Student: A tryptophan stands out on one helix of this site. The target is an AlpA family phage regulatory protein from Rhodobacterales, and the binder is a nanobody.

The target sequence is MPHASTVWVSVDEIALRFGVSRNTVWRWSRTSENKFPNPVRLTPRVTRWRLADIERFEKALAGASSP

The starting binder is QVQLQESGGGLVQPGSSLRLSCAASGFPFGFYSMHWVRQAPGKGPEWVSIISADGERTNYATSVKGRFSISRDNPSKTLYLQMNSLRPEDSAVYYCARSLYFYGYGSEYLHGIDYRGQGTQVTVSS

Structure prediction before any mutation:
Amino acid sequence: MPHASTVWVSVDEIALRFGVSRNTVWRWSRTSENKFPNPVRLTPRVTRWRLADIERFEKALAGASSP
Amino acid sequence: QVQLQESGGGLVQPGSSLRLSCAASGFPFGFYSMHWVRQAPGKGPEWVSIISADGERTNYATSVKGRFSISRDNPSKTLYLQMNSLRPEDSAVYYCARSLYFYGYGSEYLHGIDYRGQGTQVTVSS
Repeated sequence: MPHASTVWVSVDEIALRFGVSRNTVWRWSRTSENKFPNPVRLTPRVTRWRLADIERFEKALAGASSP
Repeated sequence: QVQLQESGGGLVQPGSSLRLSCAASGFPFGFYSMHWVRQAPGKGPEWVSIISADGERTNYATSVKGRFSISRDNPSKTLYLQMNSLRPEDSAVYYCARSLYFYGYGSEYLHGIDYRGQGTQVTVSS
């Protein structure tokens, strides 16, 4: 019930959102660059991010840029 | 503090080239799309160009396409605008600016900008 409301986003959706290549998204993830969120392997062939984690990361970027 | 410091402007003749630079600090530069925006006296801001956070995508206003080239160097946190074949109508204060996302075209890019620098004056006159 509660976890059924989790919104998952793909590497392609993140790439479109930030305007970067898929390779850049994977690199951000692999290196944990600036604490970019880790993905979740939902199945052996399916890897996704929680939208909430992406949104939290975006807020942290804005907070880190403010006094 | 977020800082964007433009440089490289000047007074040049029509047909000349200039290269603008923008030094960024105080934020994770490699996660932001970057823009050049210009503003002539008595006019509203005009979006000029955008480059994606990873430098792989660019777009230009129709008025500058083919003459201007945007680039970035993420290790040095620097944005550039190479301006060739300058015309008197290119005279303006040029600002570098950031946005978190890369989307929209033309004036729509202005809505995503959350910070811009102090600007550098470019004057093209004979």

How do they meet?

Tutor: Every structure and outcome here is computed, with nothing measured in a lab. Numbering runs sequentially along each chain, without an antibody scheme. In the binder's CDR1 loop, Phe31 nestles against that tryptophan, target Trp28. In CDR2, Asp54 hydrogen-bonds to target Ser21 and Thr24. In CDR3, Leu100, Tyr101 and Phe102 cover target Arg17, Phe18, Gly19 and Glu58.

Student: Does the P28M/S52G mutant lose or gain affinity relative to the start?

Tutor: It gains predicted affinity and becomes the running best. In CDR1, Met28 keeps proline's contact with target Leu61 but leaves Asn34. In CDR2, beside the new glycine, Ala53 gains a backbone hydrogen bond to target Phe18 and rests against Trp28, while binder Arg57 reaches target Gly19. Removing serine's side chain may let the loop settle closer, though neither change is isolated.

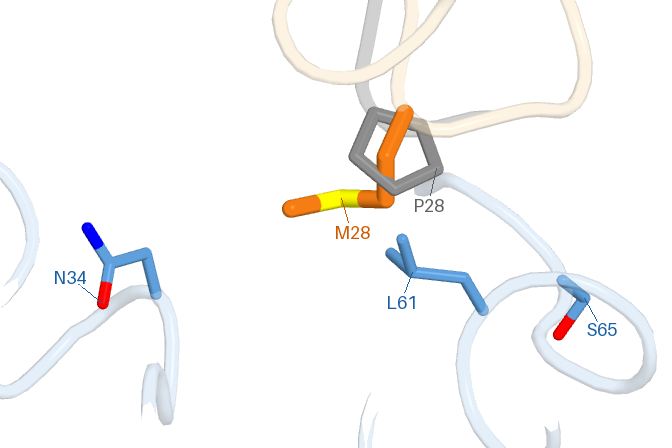
P28M is shown near target Asn34, Leu61 and Ser65, with the old side chain gray, the new one orange and target residues blue. In every panel, a dashed line is a polar contact in that particular model; a bond that most other predictions lack is treated as absent in the text.

Student: If the binder carried F27E/F102I, would binding get stronger?

Tutor: No, it is predicted to weaken sharply. Ile102 still meets target Gly19 but loses phenylalanine's contact with Phe18 and backbone hydrogen bond to Arg17. CDR2 also loses its bonds to the backbone of target Phe18 and Val20. Binder position 27, in CDR1, makes no lasting contact either way.

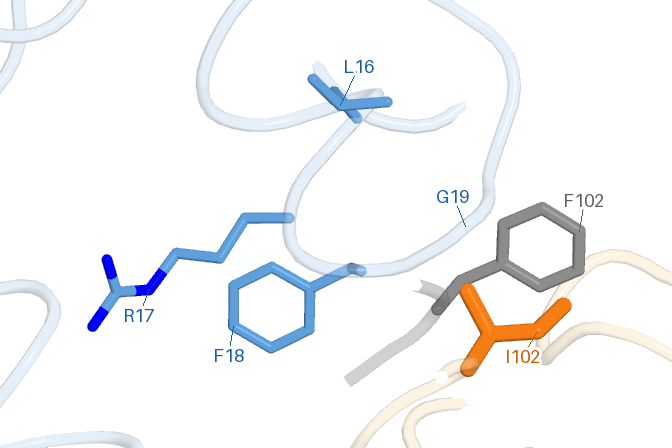
F102I is shown with target Leu16, Arg17, Phe18 and Gly19.

Student: Does L100Y/Y101E improve recognition of the target?

Tutor: No, modelled recognition worsens greatly. Tyr100 lies against target Glu58 as leucine does, but binder Glu101 gives up tyrosine's packing and hydrogen bond there and only grazes target Arg17. A negative charge near target Glu58 may also be repelled.

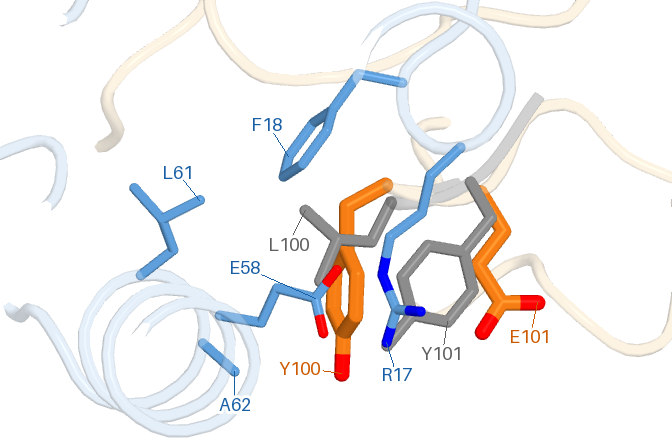
L100Y/Y101E is shown with target Arg17, Phe18, Glu58, Leu61 and Ala62.

Student: How does F27Y/Y32I/R57G rate for binding?

Tutor: Harmful, the prediction suggests. In CDR1, Tyr27 brushes target Ser65 and Ile32 leans on target Leu61. Gly57, however, loses arginine's hydrogen bond to the backbone of target Val20. Binder Ala53 loses its backbone bond too, and CDR3 packing thins.

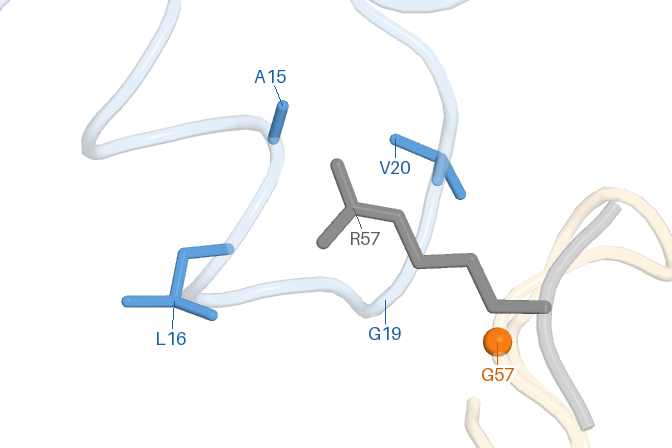
R57G is shown with target Ala15, Leu16, Gly19 and Val20.

Student: I'm thinking about D54W/F102D. Is it worth it?

Tutor: Probably not; binding is predicted to fall steeply, and the binder cannot be placed reliably. Asp54's small carboxylate accepts hydrogen bonds from target Ser21 and Thr24, which bulky tryptophan is unlikely to reproduce. Asp102 meanwhile substitutes a charge for the ring lying on target Phe18 and Gly19.

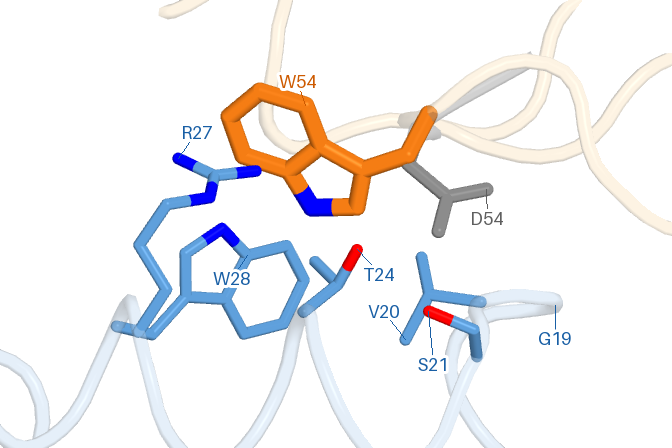
D54W is overlaid on the earlier pose, near target Val20, Ser21, Thr24 and Trp28.

Student: Does F27S/F31Y lose or gain affinity against the running best?

Tutor: It loses predicted affinity. Ser27 stays off the target, and Tyr31 keeps phenylalanine's neighbours, target Trp28, Asn34, Phe57 and Leu61. Yet binder Ala53 and Arg57 lose their hydrogen bonds. Perhaps the added hydroxyl fits this largely hydrophobic pocket poorly.

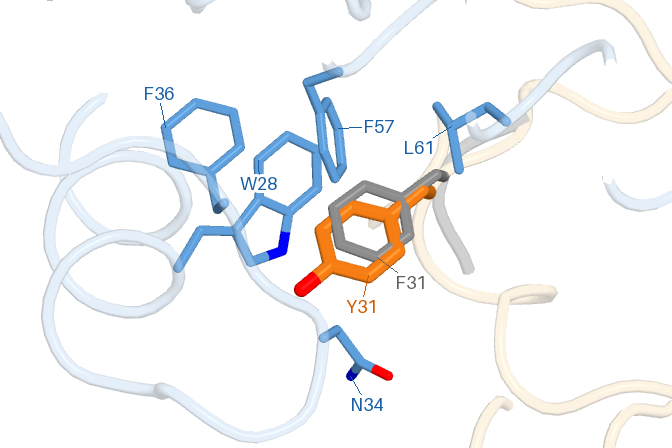
F31Y is shown with target Trp28, Asn34, Phe36, Phe57 and Leu61.

Student: Would M28P/R57K make binding stronger?

Tutor: No, it is expected to stay about the same, so the running best stands. Pro28 touches target Leu61 just as methionine does. Lys57 keeps the contact with target Gly19 without bonding to Val20, suggesting that a long, positive side chain can do without that bond.

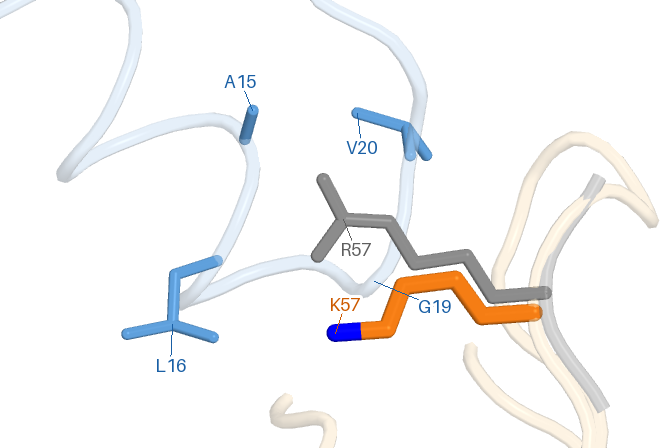
R57K is shown with target Ala15, Leu16, Gly19 and Val20.

Student: Does F27T/F31M confer better recognition?

Tutor: No, computed recognition is far worse. No trustworthy arrangement of the complex emerges, so the new contacts are unknown. Flexible methionine may be a poor substitute for Phe31's flat ring against target Trp28 and Phe57, though Thr27 could contribute.

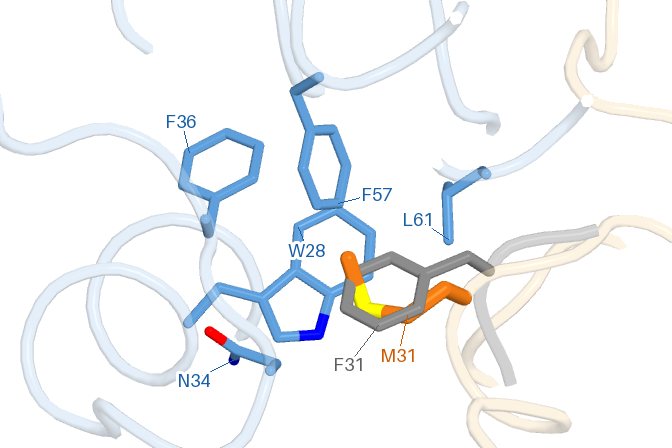
F31M is shown with target Trp28, Asn34, Phe36, Phe57 and Leu61.

Student: Rate G30E/Y32F as a change to binding.

Tutor: Beneficial, by prediction, and this mutant becomes the running best. Phe32 settles against target Leu61, which tyrosine only skims, so shedding the hydroxyl may suit that hydrophobic surface. Glu30, also in CDR1, grazes target Trp28 as glycine does; its share of the gain is unknown.

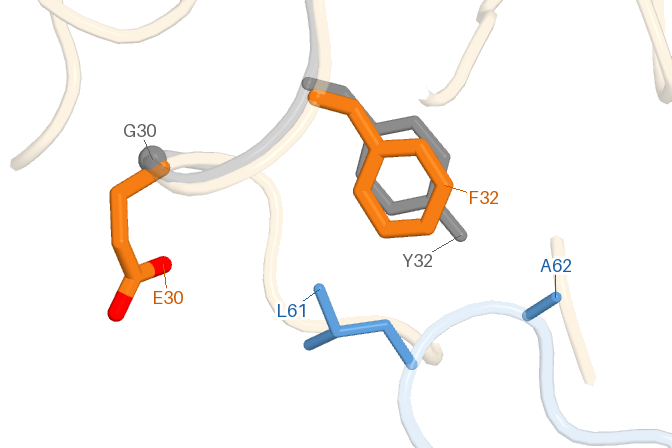
G30E/Y32F is shown with target Leu61 and Ala62.

Student: Is Y103F/H111A worth making?

Tutor: Not for binding; no real difference is expected, and it is not kept. Neither original CDR3 residue holds a steady contact. Phe103 adds only a light touch on target Leu16, and Ala111 adds nothing.

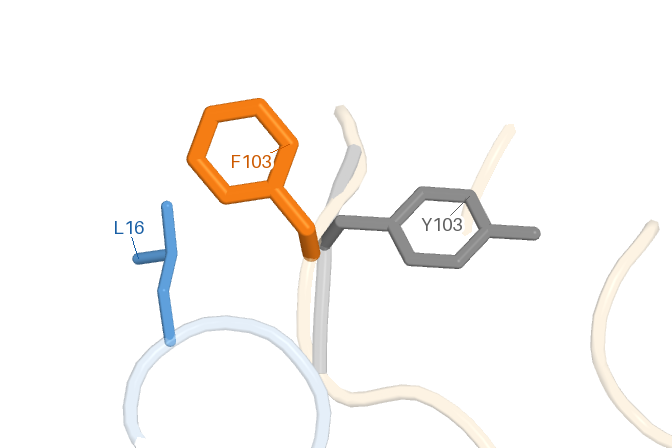
Y103F is shown with target Leu16.

Student: Does affinity rise or fall with F31L/D114S?

Tutor: Predicted affinity falls a long way. Leu31 stays in the pocket but no longer reaches target Phe57, so hydrophobicity alone seems insufficient. In CDR3, Ser114 drops aspartate's faint contact with target Ala62. Binder Met28 also leaves target Leu61, and binder Ala53 loses its backbone bond.

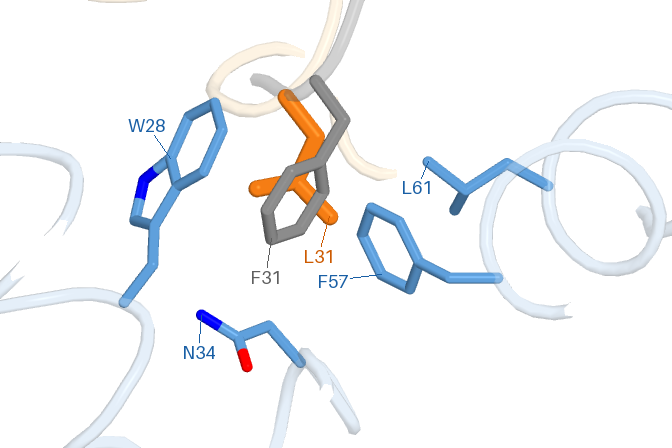
F31L is shown with target Trp28, Asn34, Phe57 and Leu61.

Student: If the binder carried Y103F/Y105S/H111A, would it bind more tightly?

Tutor: No, modelled binding stays about level, and the running best is unchanged. Phe103 now lies against target Arg17, with no evident benefit. CDR3 positions 105 and 111 have no consistent contact before or after.

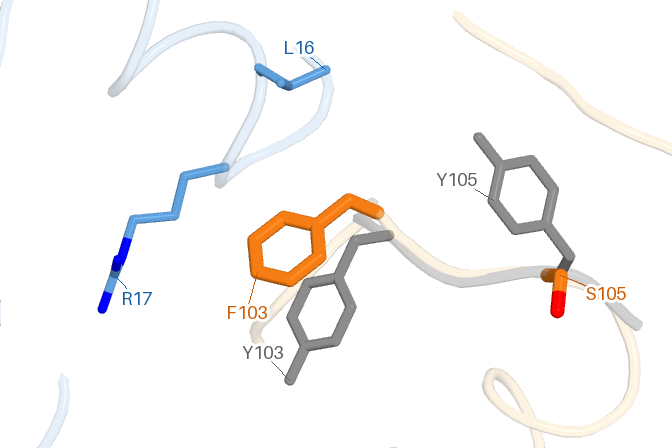
Y103F/Y105S is shown with target Leu16 and Arg17.

Student: Does D54Y/R98M improve recognition?

Tutor: No, predicted recognition worsens severely, leaving no dependable pose. Tyr54 probably cannot reproduce aspartate's hydrogen bonds to target Ser21 and Thr24. Arg98, in CDR3, only brushes target Leu61 and Ala62, but replacing it may matter too.

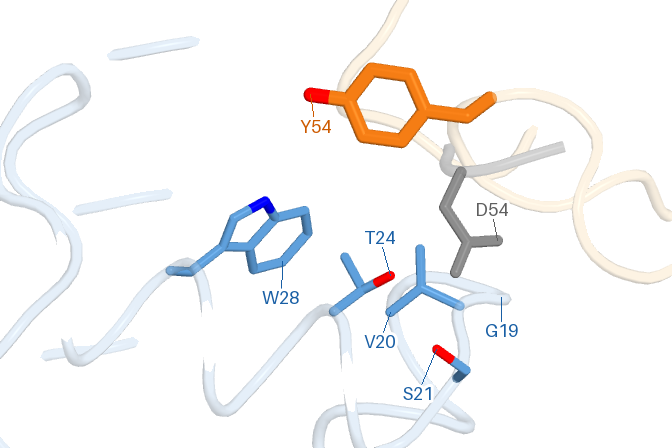
D54Y is shown with target Gly19, Val20, Ser21, Thr24 and Trp28.

Student: How would you rate R57T/D114R?

Tutor: Most likely very harmful, going by the prediction. The shorter Thr57 hardly reaches target Gly19 and loses the bond to Val20. Arg114 gives up a slight touch on target Ala62, and its reversed charge might disturb the binder's own loop.

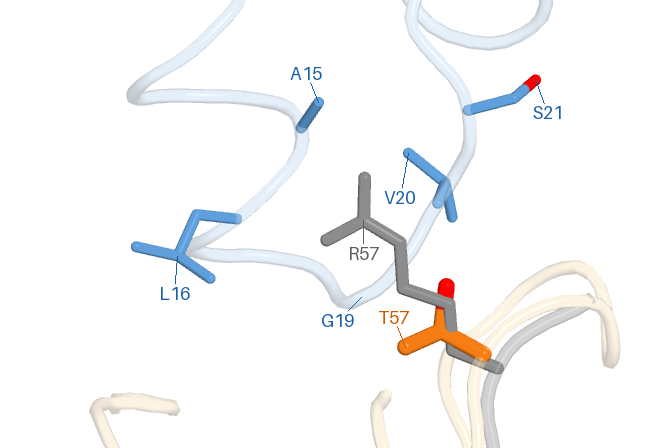
R57T is shown with target Ala15, Leu16, Gly19, Val20 and Ser21.

Student: What about S33L/D114K? Worth it?

Tutor: Probably not; binding is predicted to fall. Leu33, in CDR1, makes fuller contact with target Phe18 than serine does, but binder Phe102 comes off target Gly19, and Lys114 loses the touch on target Ala62. Added packing in one spot need not improve the whole interface.

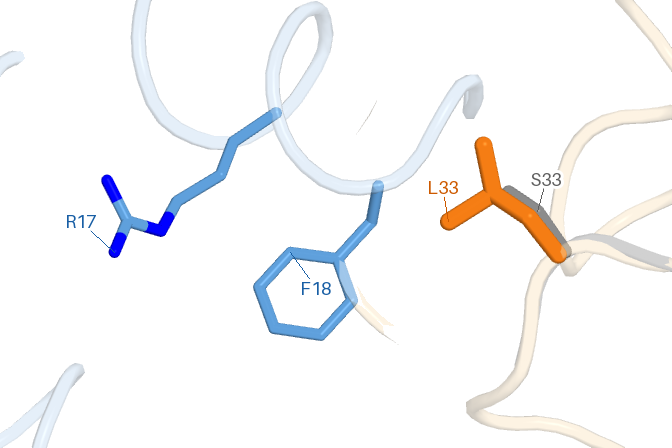
S33L is shown with target Arg17 and Phe18.

Student: Does the L100Y/Y101F mutant gain or lose affinity?

Tutor: It loses computed affinity. Tyr100 sits against target Ala62 instead of leucine's partners, Glu58 and Leu61, perhaps because the ring fits that space less well. Phe101 keeps target Arg17 but loses both packing and hydrogen bonding with Glu58.

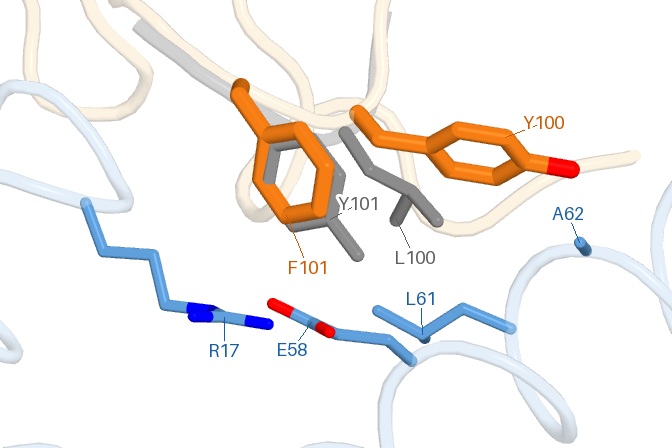
L100Y/Y101F is shown with target Arg17, Glu58, Leu61 and Ala62.

Student: Would binding strengthen with G52S/L100Y?

Tutor: No, it is expected to weaken. Tyr100 again moves to target Ala62, and with Ser52 restored, binder Ala53 loses its hold on target Phe18 and Trp28. The whole binder shifts, bringing its Val2 and Arg98 onto target Ser65, which apparently does not compensate.

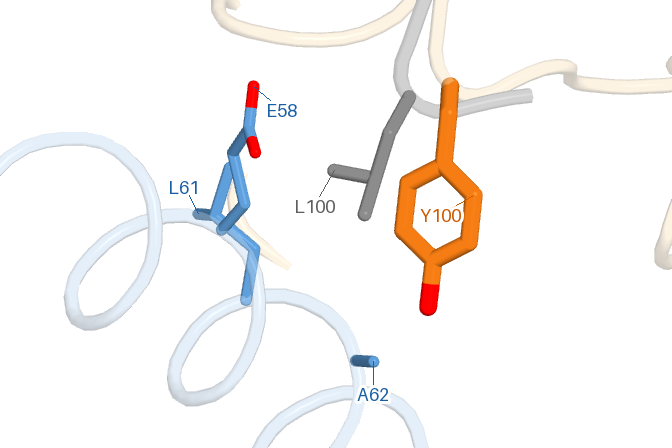
L100Y is shown with target Glu58, Leu61 and Ala62.

Student: Does R98M/F102W give better recognition?

Tutor: No, modelled recognition is much worse, and the contacts don't explain why. Trp102 keeps the backbone bond to target Arg17 and the contact with Gly19. Met98 merely trades glancing contacts with target Leu61 and Ala62 for one with Ser65.

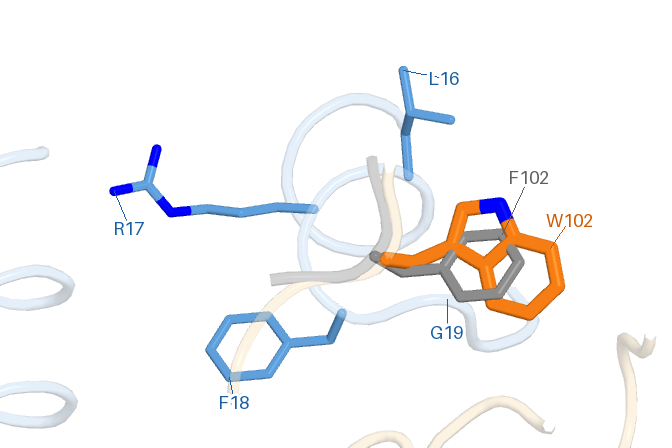
F102W is shown with target Leu16, Arg17, Phe18 and Gly19.

Student: Rate Y101T/Y103F/G112Y for binding.

Tutor: Beneficial, the prediction says, making it the running best. Thr101 keeps target Arg17 while giving up Glu58, so that hydrogen bond is dispensable here. Phe103 joins it against target Arg17, and Tyr112 in CDR3, like the glycine it replaces, has no stable contact. Y103F also appears in neutral mutants, so no single change can take the credit.

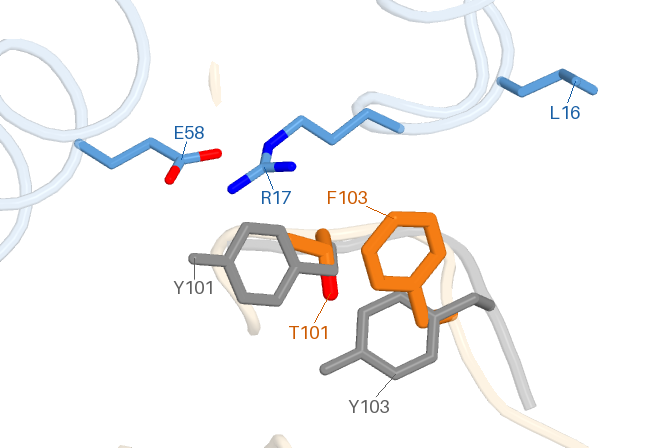
Y101T/Y103F is shown with target Leu16, Arg17 and Glu58.

Student: Which design is best overall?

Tutor: That one, carrying P28M/G30E/Y32F/S52G/Y101T/Y103F/G112Y. Its interface is confidently modelled, and its predicted binding is far better than the start's.

Its sequence is QVQLQESGGGLVQPGSSLRLSCAASGFMFEFFSMHWVRQAPGKGPEWVSIIGADGERTNYATSVKGRFSISRDNPSKTLYLQMNSLRPEDSAVYYCARSLTFFGYGSEYLHYIDYRGQGTQVTVSS

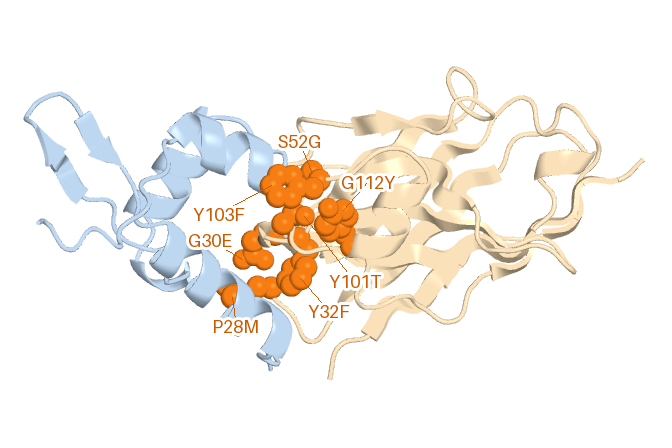
The whole complex shows the target in pale blue and the binder in pale orange, with side chains that differ from the start as orange spheres.

Student: What does this target want from a binder?

Tutor: The predictions favor an unmodified phenyl ring at binder position 31, among target Trp28, Asn34, Phe57 and Leu61, and a small hydrogen-bond acceptor, Asp54, at target Ser21 and Thr24. They favor hydrophobic cover for target Leu61 from binder Phe32, Leu100 and either methionine or proline at 28.

Along target Arg17 to Val20, they favor close backbone contact: hydrogen bonds from binder Ala53 and Phe102, a tiny Gly52, and a long, positive side chain at 57. Binder Thr101 and Phe103 add packing against target Arg17.

They disfavor mutants with bulky rings at binder position 54, short residues at 57, tyrosine at 100, or replacements for Phe31 and Phe102. Mutants replacing binder Phe27, Arg98 or Asp114 also fare poorly, although those residues have little target contact in the running best. Because every mutant combines changes, each preference remains an inference.